Recognition of a SnoaL-like domain by a minibinder

The target is a SnoaL-like domain-containing protein from Pseudonocardiales.

Target sequence: MLDRKSHPHVEILRAIYADLSLLTEFASEDIVLHAAGPRDVMAAGSRGLMTGDYIGKRAVLAREKELFRRSGGALVMTPGDIVANDYFGAVLGRLTANRHGHRYEGEFCGLWRFHDGHIVEHWENAADWPAAERFFVDEFGDEAGAEPADTRSTK

Starting binder sequence: MRLSPEFRRAMIRLLARLYDGFADNPAEAFALHREFIRIMREDGGVYPDNNDPEVRAEFDEIYREAKELKRRRR

Predicted starting complex, target first:
């Protein structure tokens, strides 16, 4: 096997997973993000943070911000494997997040499609989709300002 | 430079699964991701230059083939 420099897209993906706001710096205006739920949920037409397609930079950014908010501002994605070429990047890693005492931890994988150096399509997948759905979508009381088991509601 | 047949098959299979409801069988989907990553690392082949138009055309064909394959695998 010949030694090779890392493909530039590997460094782009590494940067994005370290700071998700960078996604919009590298995305095309018409980027599509796929959050793939189970087939029966998708067929029922349900839409949510963990289910459905997000079209365009604005929609993708809004989804990212909501995921970050629902993780108490503590969403961490740690890639373990990153490979890429001109057209695709593939990532395996772990995601951890916390929201007012509720913790999510699980494996994720993502496929990234590039065109002319811009991200045009991304598939986001959780190994334990039901757990991710419960954590990011279910109500644990009010938003981050709520203290679900805390009797000091005057905070 | 042309993509290996093994790489093409792995990419087509992965993309077809991604288009077809990844969450229903995450173990298979992760296995396809690991296999794709393994092939890219262990191919012994050369990653083509970022801007080789012949390689770009091959990726465009892979994309189309994956969409066709997902319909047949249902």
């Amino acid at each position: 096997m010949l030694d090779r420099k890392s493909h530039p897209h590997v460094e782009i993906l590494r940067a994005i997973y370290a700071d998700l706001s960078l996604l919009t710096e590298f995305a095309s205006e018409d980027i599509v993000l796929h959050a793939a739920g189970p087939r029966d949920v998708m067929a029922a037409g349900s839409r949510g943070l963990m289910t459905g397609d997000y079209i365009g930079k604005r929609a993708v950014l809004a989804r990212e911000k909501e995921l970050f908010r629902r993780s108490g501002g503590a969403l961490v994605m740690t890639p373990g494997d990153i490979v890429a070429n001109d057209y695709f990047g593939a990532v395996l890693g772990r995601l951890t997040a916390n929201r007012h005492g509720h913790r999510y931890e699980g494996e994720f994988c993502g496929l990234w499609r590039f065109h002319d150096g811009h991200i045009v399509e991304h598939w986001e997948n959780a190994a334990d989709w039901p757990a991710a759905e419960r954590f990011f979508v279910d109500e644990f009381g009010d938003e981050a300002g709520a203290e679900p088991a805390d009797t000091r509601s005057t905070k | 430079m042309r993509l290996s047949p093994e790489f093409r098959r792995a990419m087509i299979r992965l993309l077809a699964r991604l288009y077809d409801g990844f969450a229903d069988n995450p173990a298979e989907a992760f296995a396809l991701h690991r296999e794709f990553i393994r092939i890219m690392r262990e191919d012994g082949g050369v990653y083509p230059d970022n801007n080789d138009p012949e390689v770009r055309a091959e990726f465009d064909e892979i994309y189309r083939e994956a969409k066709e394959l997902k319909r047949r695998r249902r």

All structures and outcomes described here are model predictions, untested by experiment.

The first mutant of the binder carries F7→Y and V46→D. F7, in helix 1, grazes target N85, while loop residue V46 has no steady partner. The mutant is predicted to bind about as tightly as the starting design. Y7 hydrogen-bonds to target N85 without evident benefit. The start remains the incumbent, the design on which each mutant is built until a better one replaces it.

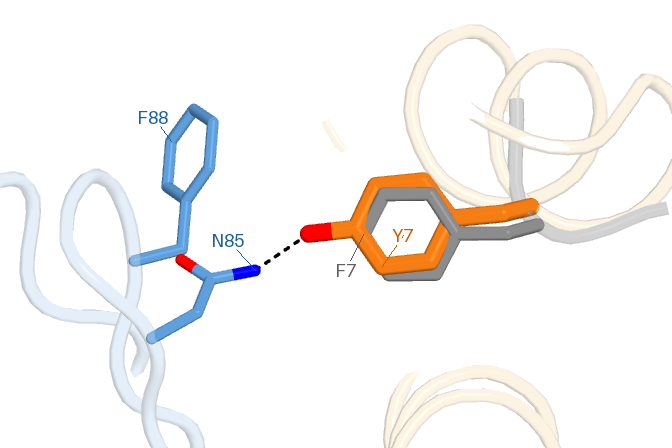
F7→Y, with the old side chain gray, the new one orange, and target N85 and F88 blue. Each close-up shows one of several predicted models, with close polar atoms joined by dashes; the discussion ignores those that don't recur across predictions.

A23→G and P48→S alter two loops. A23 rests against target G37, P38 and W129; P48 makes no lasting contact. Predicted affinity improves, and both edits are kept. G23 and S48 touch the target only lightly, so contacts explain little; the loops may settle more easily with freer backbones.

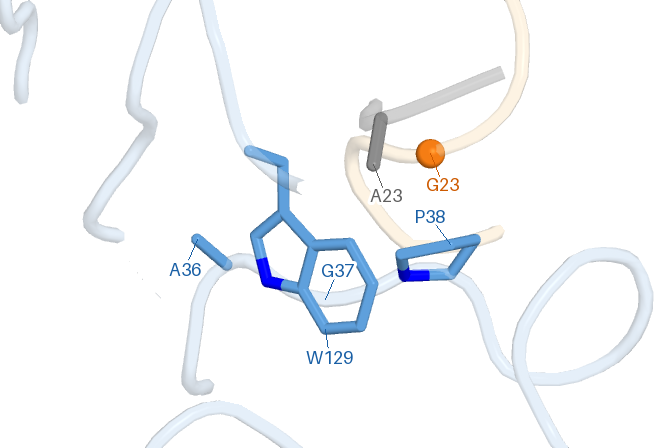
A23→G beside target A36, G37, P38 and W129.

L18→V and F36→V shrink two helical residues that meet target L111, with L18 also reaching target W123 and F36 target A90. In the model, the mutant behaves like the incumbent. V18 keeps both partners and V36 shifts to target F88, suggesting that smaller hydrophobic groups can serve here.

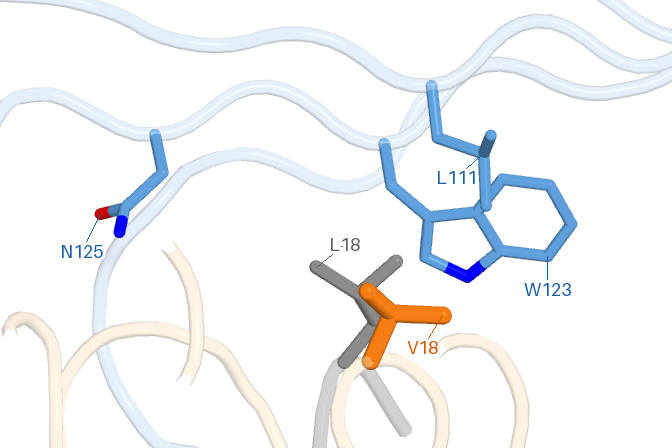
L18→V beside target L111, W123 and N125.

Next come F30→L and N50→Q. F30, in helix 2, spans target L92, E107 to C109, A126 and A127, while loop residue N50 contacts target Y87. Predicted engagement stays about the same. Leucine covers less of the patch, but Q50 hydrogen-bonds to the target backbone at D86, F114 and D116, so a gain may offset a loss.

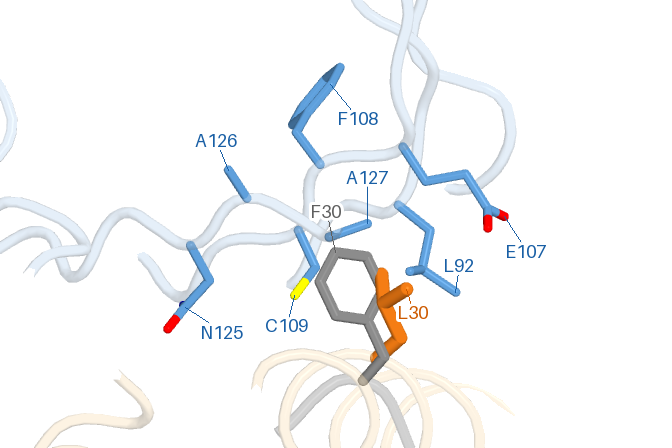
F30→L beside target L92, E107, F108, C109 and A127.

N50→E and F59→Y change two neighbours of target Y87; F59, in helix 3, also lies against target F88. Compared with the incumbent, this mutant ranks higher for predicted binding, and both edits are adopted. E50 hydrogen-bonds to the backbone of target D116, despite like charges nearby. Y59 keeps the ring contacts and adds a hydrogen bond to target N85. Either edit could be responsible.

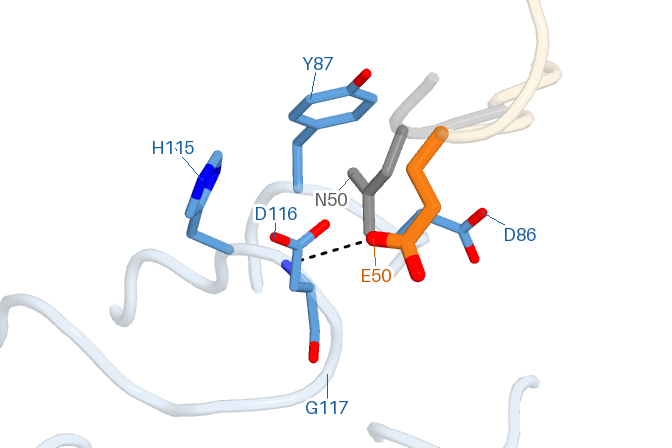
N50→E beside target D86, Y87 and D116.

F30→H and S48→T replace the ring lying across the target strands around C109 and a serine now bonded to the backbone of target D86. The modelled interaction is weaker than the incumbent's. H30 hydrogen-bonds to target E107 but loses target N125 and A126, and T48 loses the serine's bond. A polar ring may suit this largely nonpolar patch poorly, though either edit could be at fault.

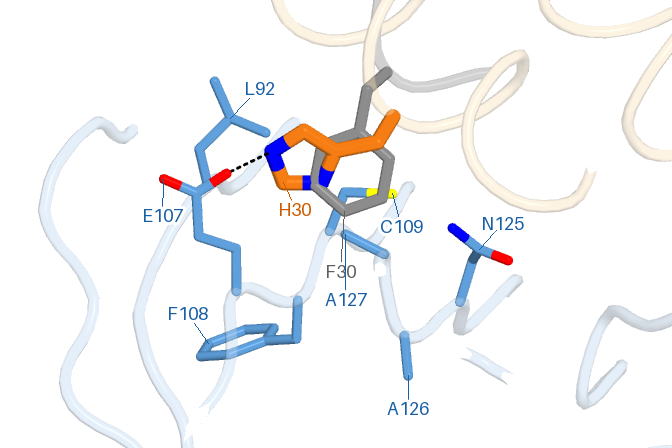
F30→H beside target L92, E107, C109, N125 and A126.

F30→L returns, paired with D49→N. F30 covers the same broad patch, and D49 sits near the like-charged target D86. The result is predicted to bind more loosely. Removing the repulsion evidently does not suffice, and L30 retains only target E107, C109 and A127. Lost coverage is a plausible cause, with no new bonds from position 50 to compensate this time.

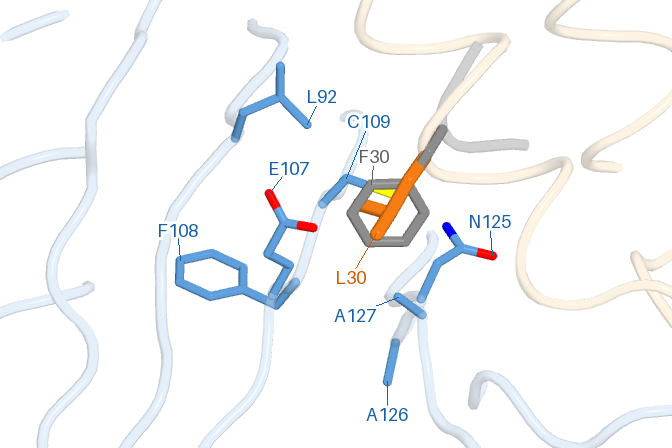
F30→L beside target L92, E107, C109 and A127.

L18→D and S48→A replace the leucine on target L111 and W123 and the serine on target N85 and D86. Computed affinity is reduced. D18 has no steady contact, and A48 loses the hydrogen bond to target D86. Burying a carboxylate against hydrophobic side chains is costly, which probably contributes.

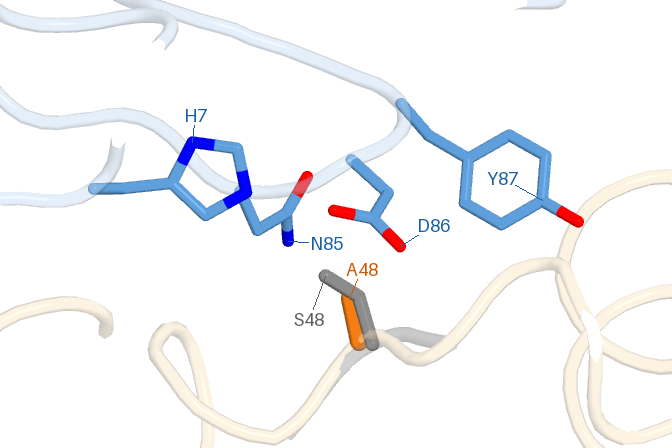
S48→A beside target H7, N85, D86 and Y87.

F22→M and E50→Q edit a loop residue with no steady partner and the glutamate near target D86 and D116. The mutant is modelled as equivalent to the incumbent. M22 reaches target A36 and N125, and Q50 bonds to the target backbone without repulsion. Charge at position 50 seems to matter little.

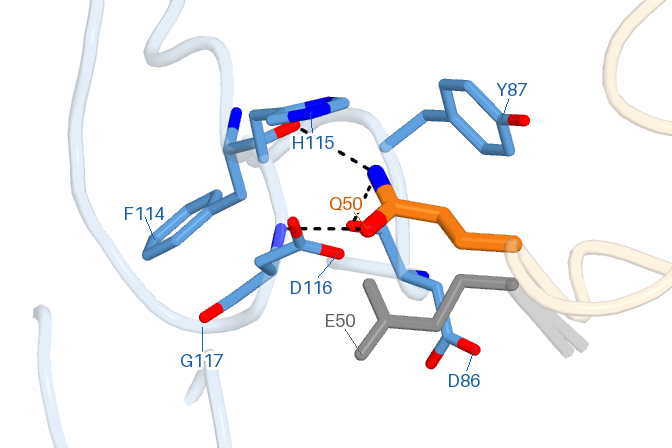
E50→Q beside target D86, Y87, F114 and D116.

L14→V and I37→V each remove a carbon. L14 touches target L111, and I37 sits among target D81, V83, A90 and L92. Predicted engagement wanes. V14 loses its contact and V37 keeps only target V83 and L92, suggesting that reach matters at one or both sites.

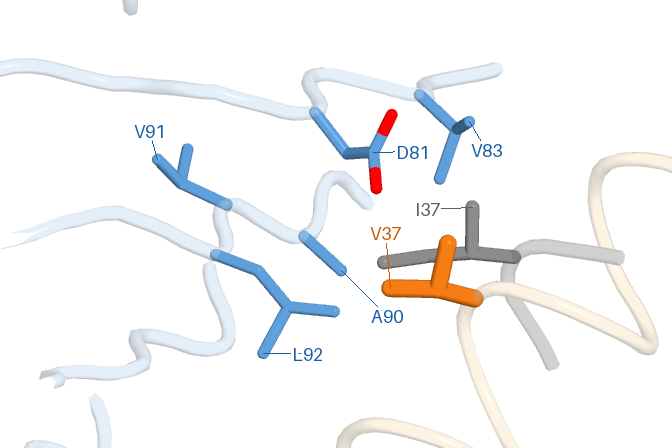
I37→V beside target D81, V83, A90 and L92.

G23→L and F30→G enlarge a residue skimming target A36 to P38 and remove the ring over target C109. The mutant ranks below the incumbent for predicted binding. L23 meets target A36, but G30 leaves its patch almost bare, the likelier source of the loss.

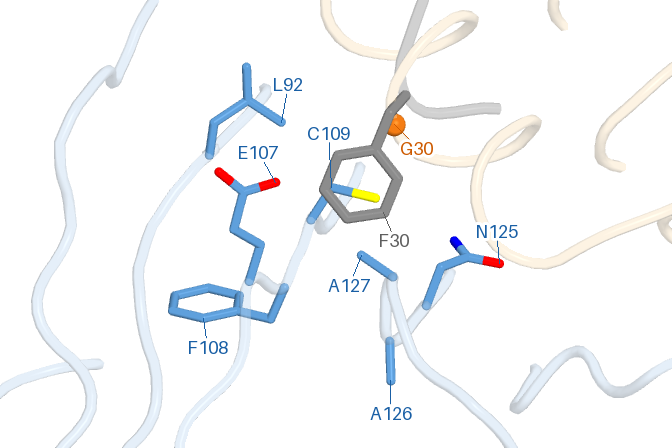
F30→G beside target L92, F108, C109 and A127.

Y59→L and Y63→L remove two rings from helix 3. Y59 contacts target N85, Y87 and F88, and Y63 contacts target F88 and R113. The computed interaction is far weaker. L59 keeps its nonpolar partners but cannot hydrogen-bond to target N85, and L63 loses target F88. Both the bond and the aromatic surface may matter.

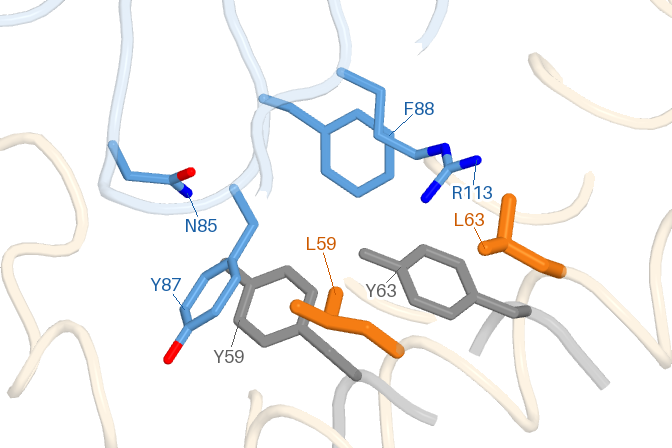
Y59→L and Y63→L beside target N85, Y87, F88 and R113.

R56→S and Y59→V replace an arginine that brushes target Y87 and the tyrosine bonded to target N85. This mutant is expected to bind far more loosely. S56 remains marginal, while V59 touches target Y87 and F88 without the hydrogen bond, pointing to position 59 as the probable cause.

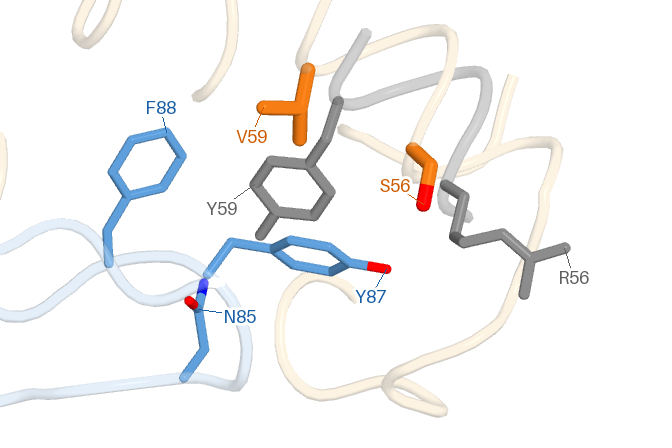
Y59→V and R56→S beside target N85, Y87 and F88.

S48→T and Y59→F alter the residues whose hydroxyls bond to target D86 and N85, respectively. Predicted affinity falls. T48 still hydrogen-bonds to target D86, whereas F59 keeps its ring contacts but loses target N85. The missing hydroxyl is a likely factor, although threonine may share the blame.

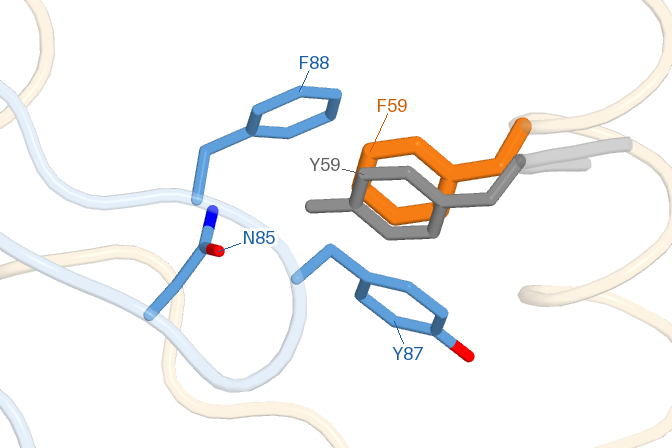
Y59→F beside target N85, Y87 and F88.

Y59→F is then combined with L18→M, at the leucine on target L111 and W123. The model gives a compromised binder. M18 trades target L111 for N125, and F59 again lacks the bond to target N85. No mutant isolates position 59, but the milder losses with phenylalanine than with leucine or valine suggest that ring and hydroxyl both contribute.

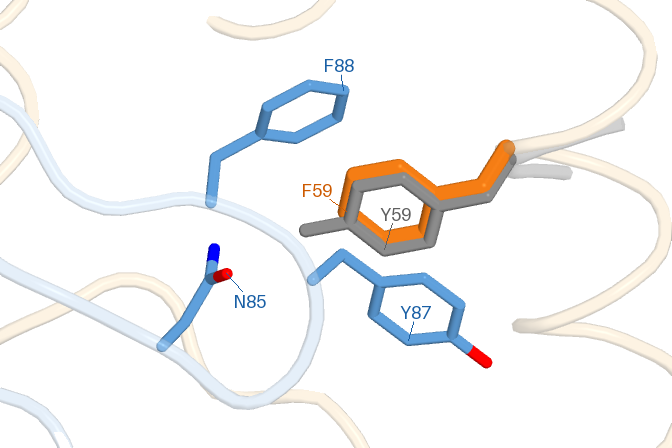
Y59→F with target N85, Y87 and F88.

M11→I and R41→N change a residue on target F88 and L111 and an arginine salt-bridged to target D81. Modelled engagement is essentially unchanged. I11 keeps both partners, while N41 merely grazes target V83. The salt bridge appears dispensable, perhaps because water competes for its charges.

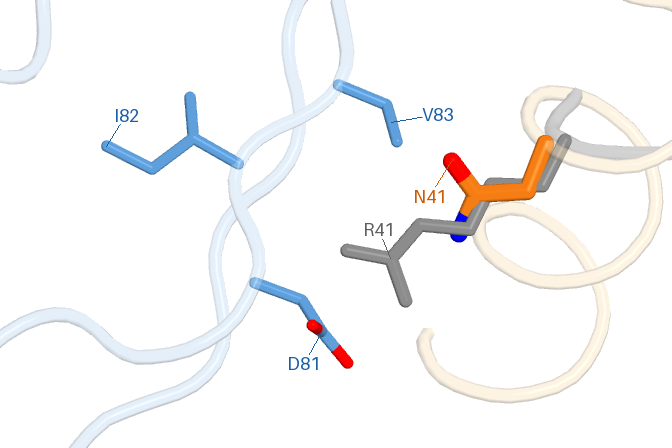
R41→N beside target D81, I82 and V83.

L18→V and A29→M shorten the leucine on target L111 and W123 and lengthen a helix 2 alanine that scarcely reaches target C109 and N125. The mutant ranks higher for predicted binding and becomes the incumbent. V18 holds its partners, and M29 settles against target N125. Since V18 earlier appeared in a neutral pair, the added reach of methionine is the likelier, though unproven, explanation.

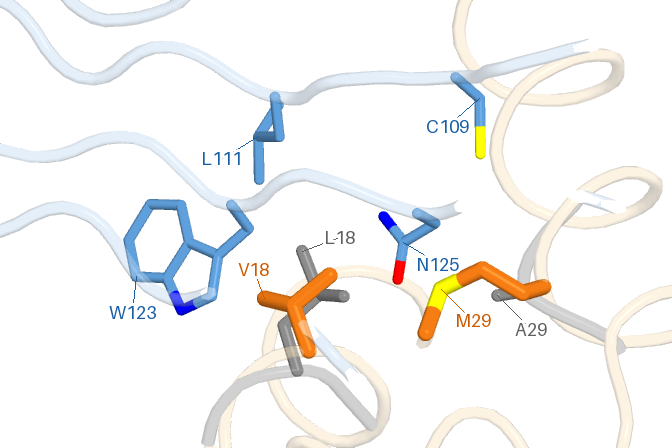
L18→V and A29→M beside target C109, L111, W123 and N125.

M11→L and R56→L replace the methionine on target F88 and L111 and the arginine at the edge of target Y87. The predicted interaction roughly matches the incumbent's. L11 gives up target L111 while L56 rests on target Y87, small changes that may cancel.

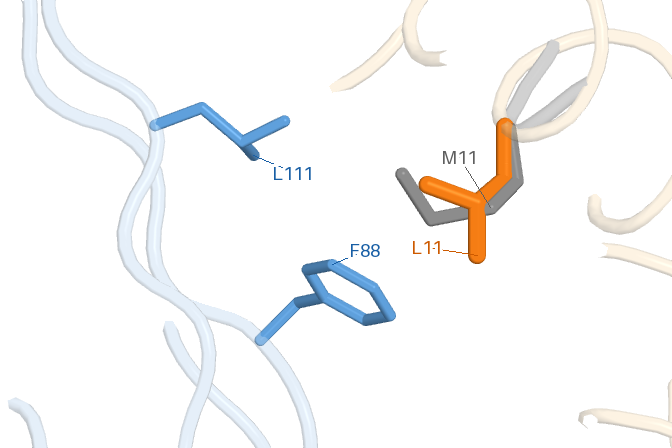
M11→L beside target F88 and L111.

F36→G and I37→Y edit neighbours in helix 2. Both touch target A90, and I37 also meets target D81, V83 and L92. The result is predicted to be a far looser binder. Y37 adds target V91 and a hydrogen bond to target D81, but G36 hardly touches anything, and the distant binder G23 loses a backbone bond to target G37. Glycine may destabilize the helix, or the bulky tyrosine may displace the binder.

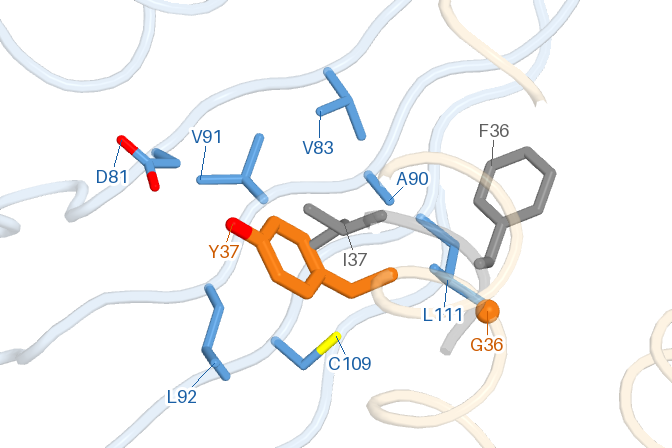
I37→Y and F36→G beside target D81, V83, A90, L92 and L111.

The best design carries A23→G, P48→S, N50→E, F59→Y, L18→V and A29→M. It is predicted to bind far better than the start, with a confidently modelled interface.

Final binder sequence: MRLSPEFRRAMIRLLARVYDGFGDNPAEMFALHREFIRIMREDGGVYSDENDPEVRAEYDEIYREAKELKRRRR

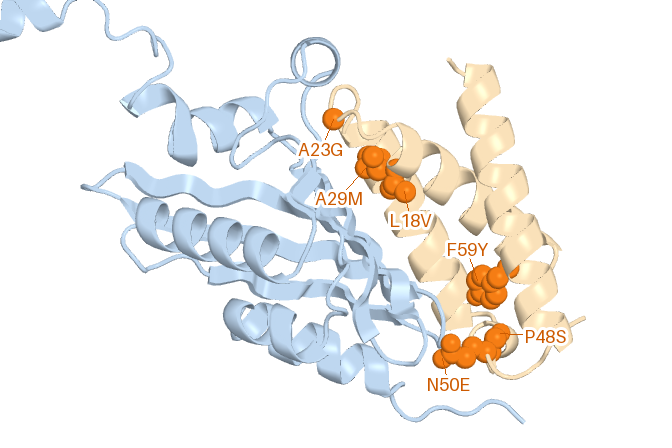
The final complex, with the target pale blue, the binder pale orange, and side chains that differ from the start as orange spheres.

The predictions favor broad hydrophobic coverage of the target's strands. Binder F30 spreads a nonpolar ring over the patch around target C109, I37 fits among target V83, A90 and L92, and M29 reaches target N125. Binder positions 11, 14 and 18 supply nonpolar side chains to target F88, L111 and W123, with leucine or valine both serving at 18. At the target's loops, the predictions favor tyrosine at binder position 59, its ring on target Y87 and F88 and its hydroxyl on target N85, supported by binder Y63. They also favor binder G23, S48, and glutamate or glutamine at 50 to reach the target backbone.

Because edits come in pairs, individual assignments remain inferences. The changes to avoid appear to be replacing binder Y59, shrinking F30 or making it polar, placing an acid at 18, shortening 14 and 37 together, and combining glycine at 36 with a bulky ring at 37. Binder positions 41 and 56 look more forgiving, and neither an extra hydrogen bond nor relief of a like charge reliably improves predicted binding.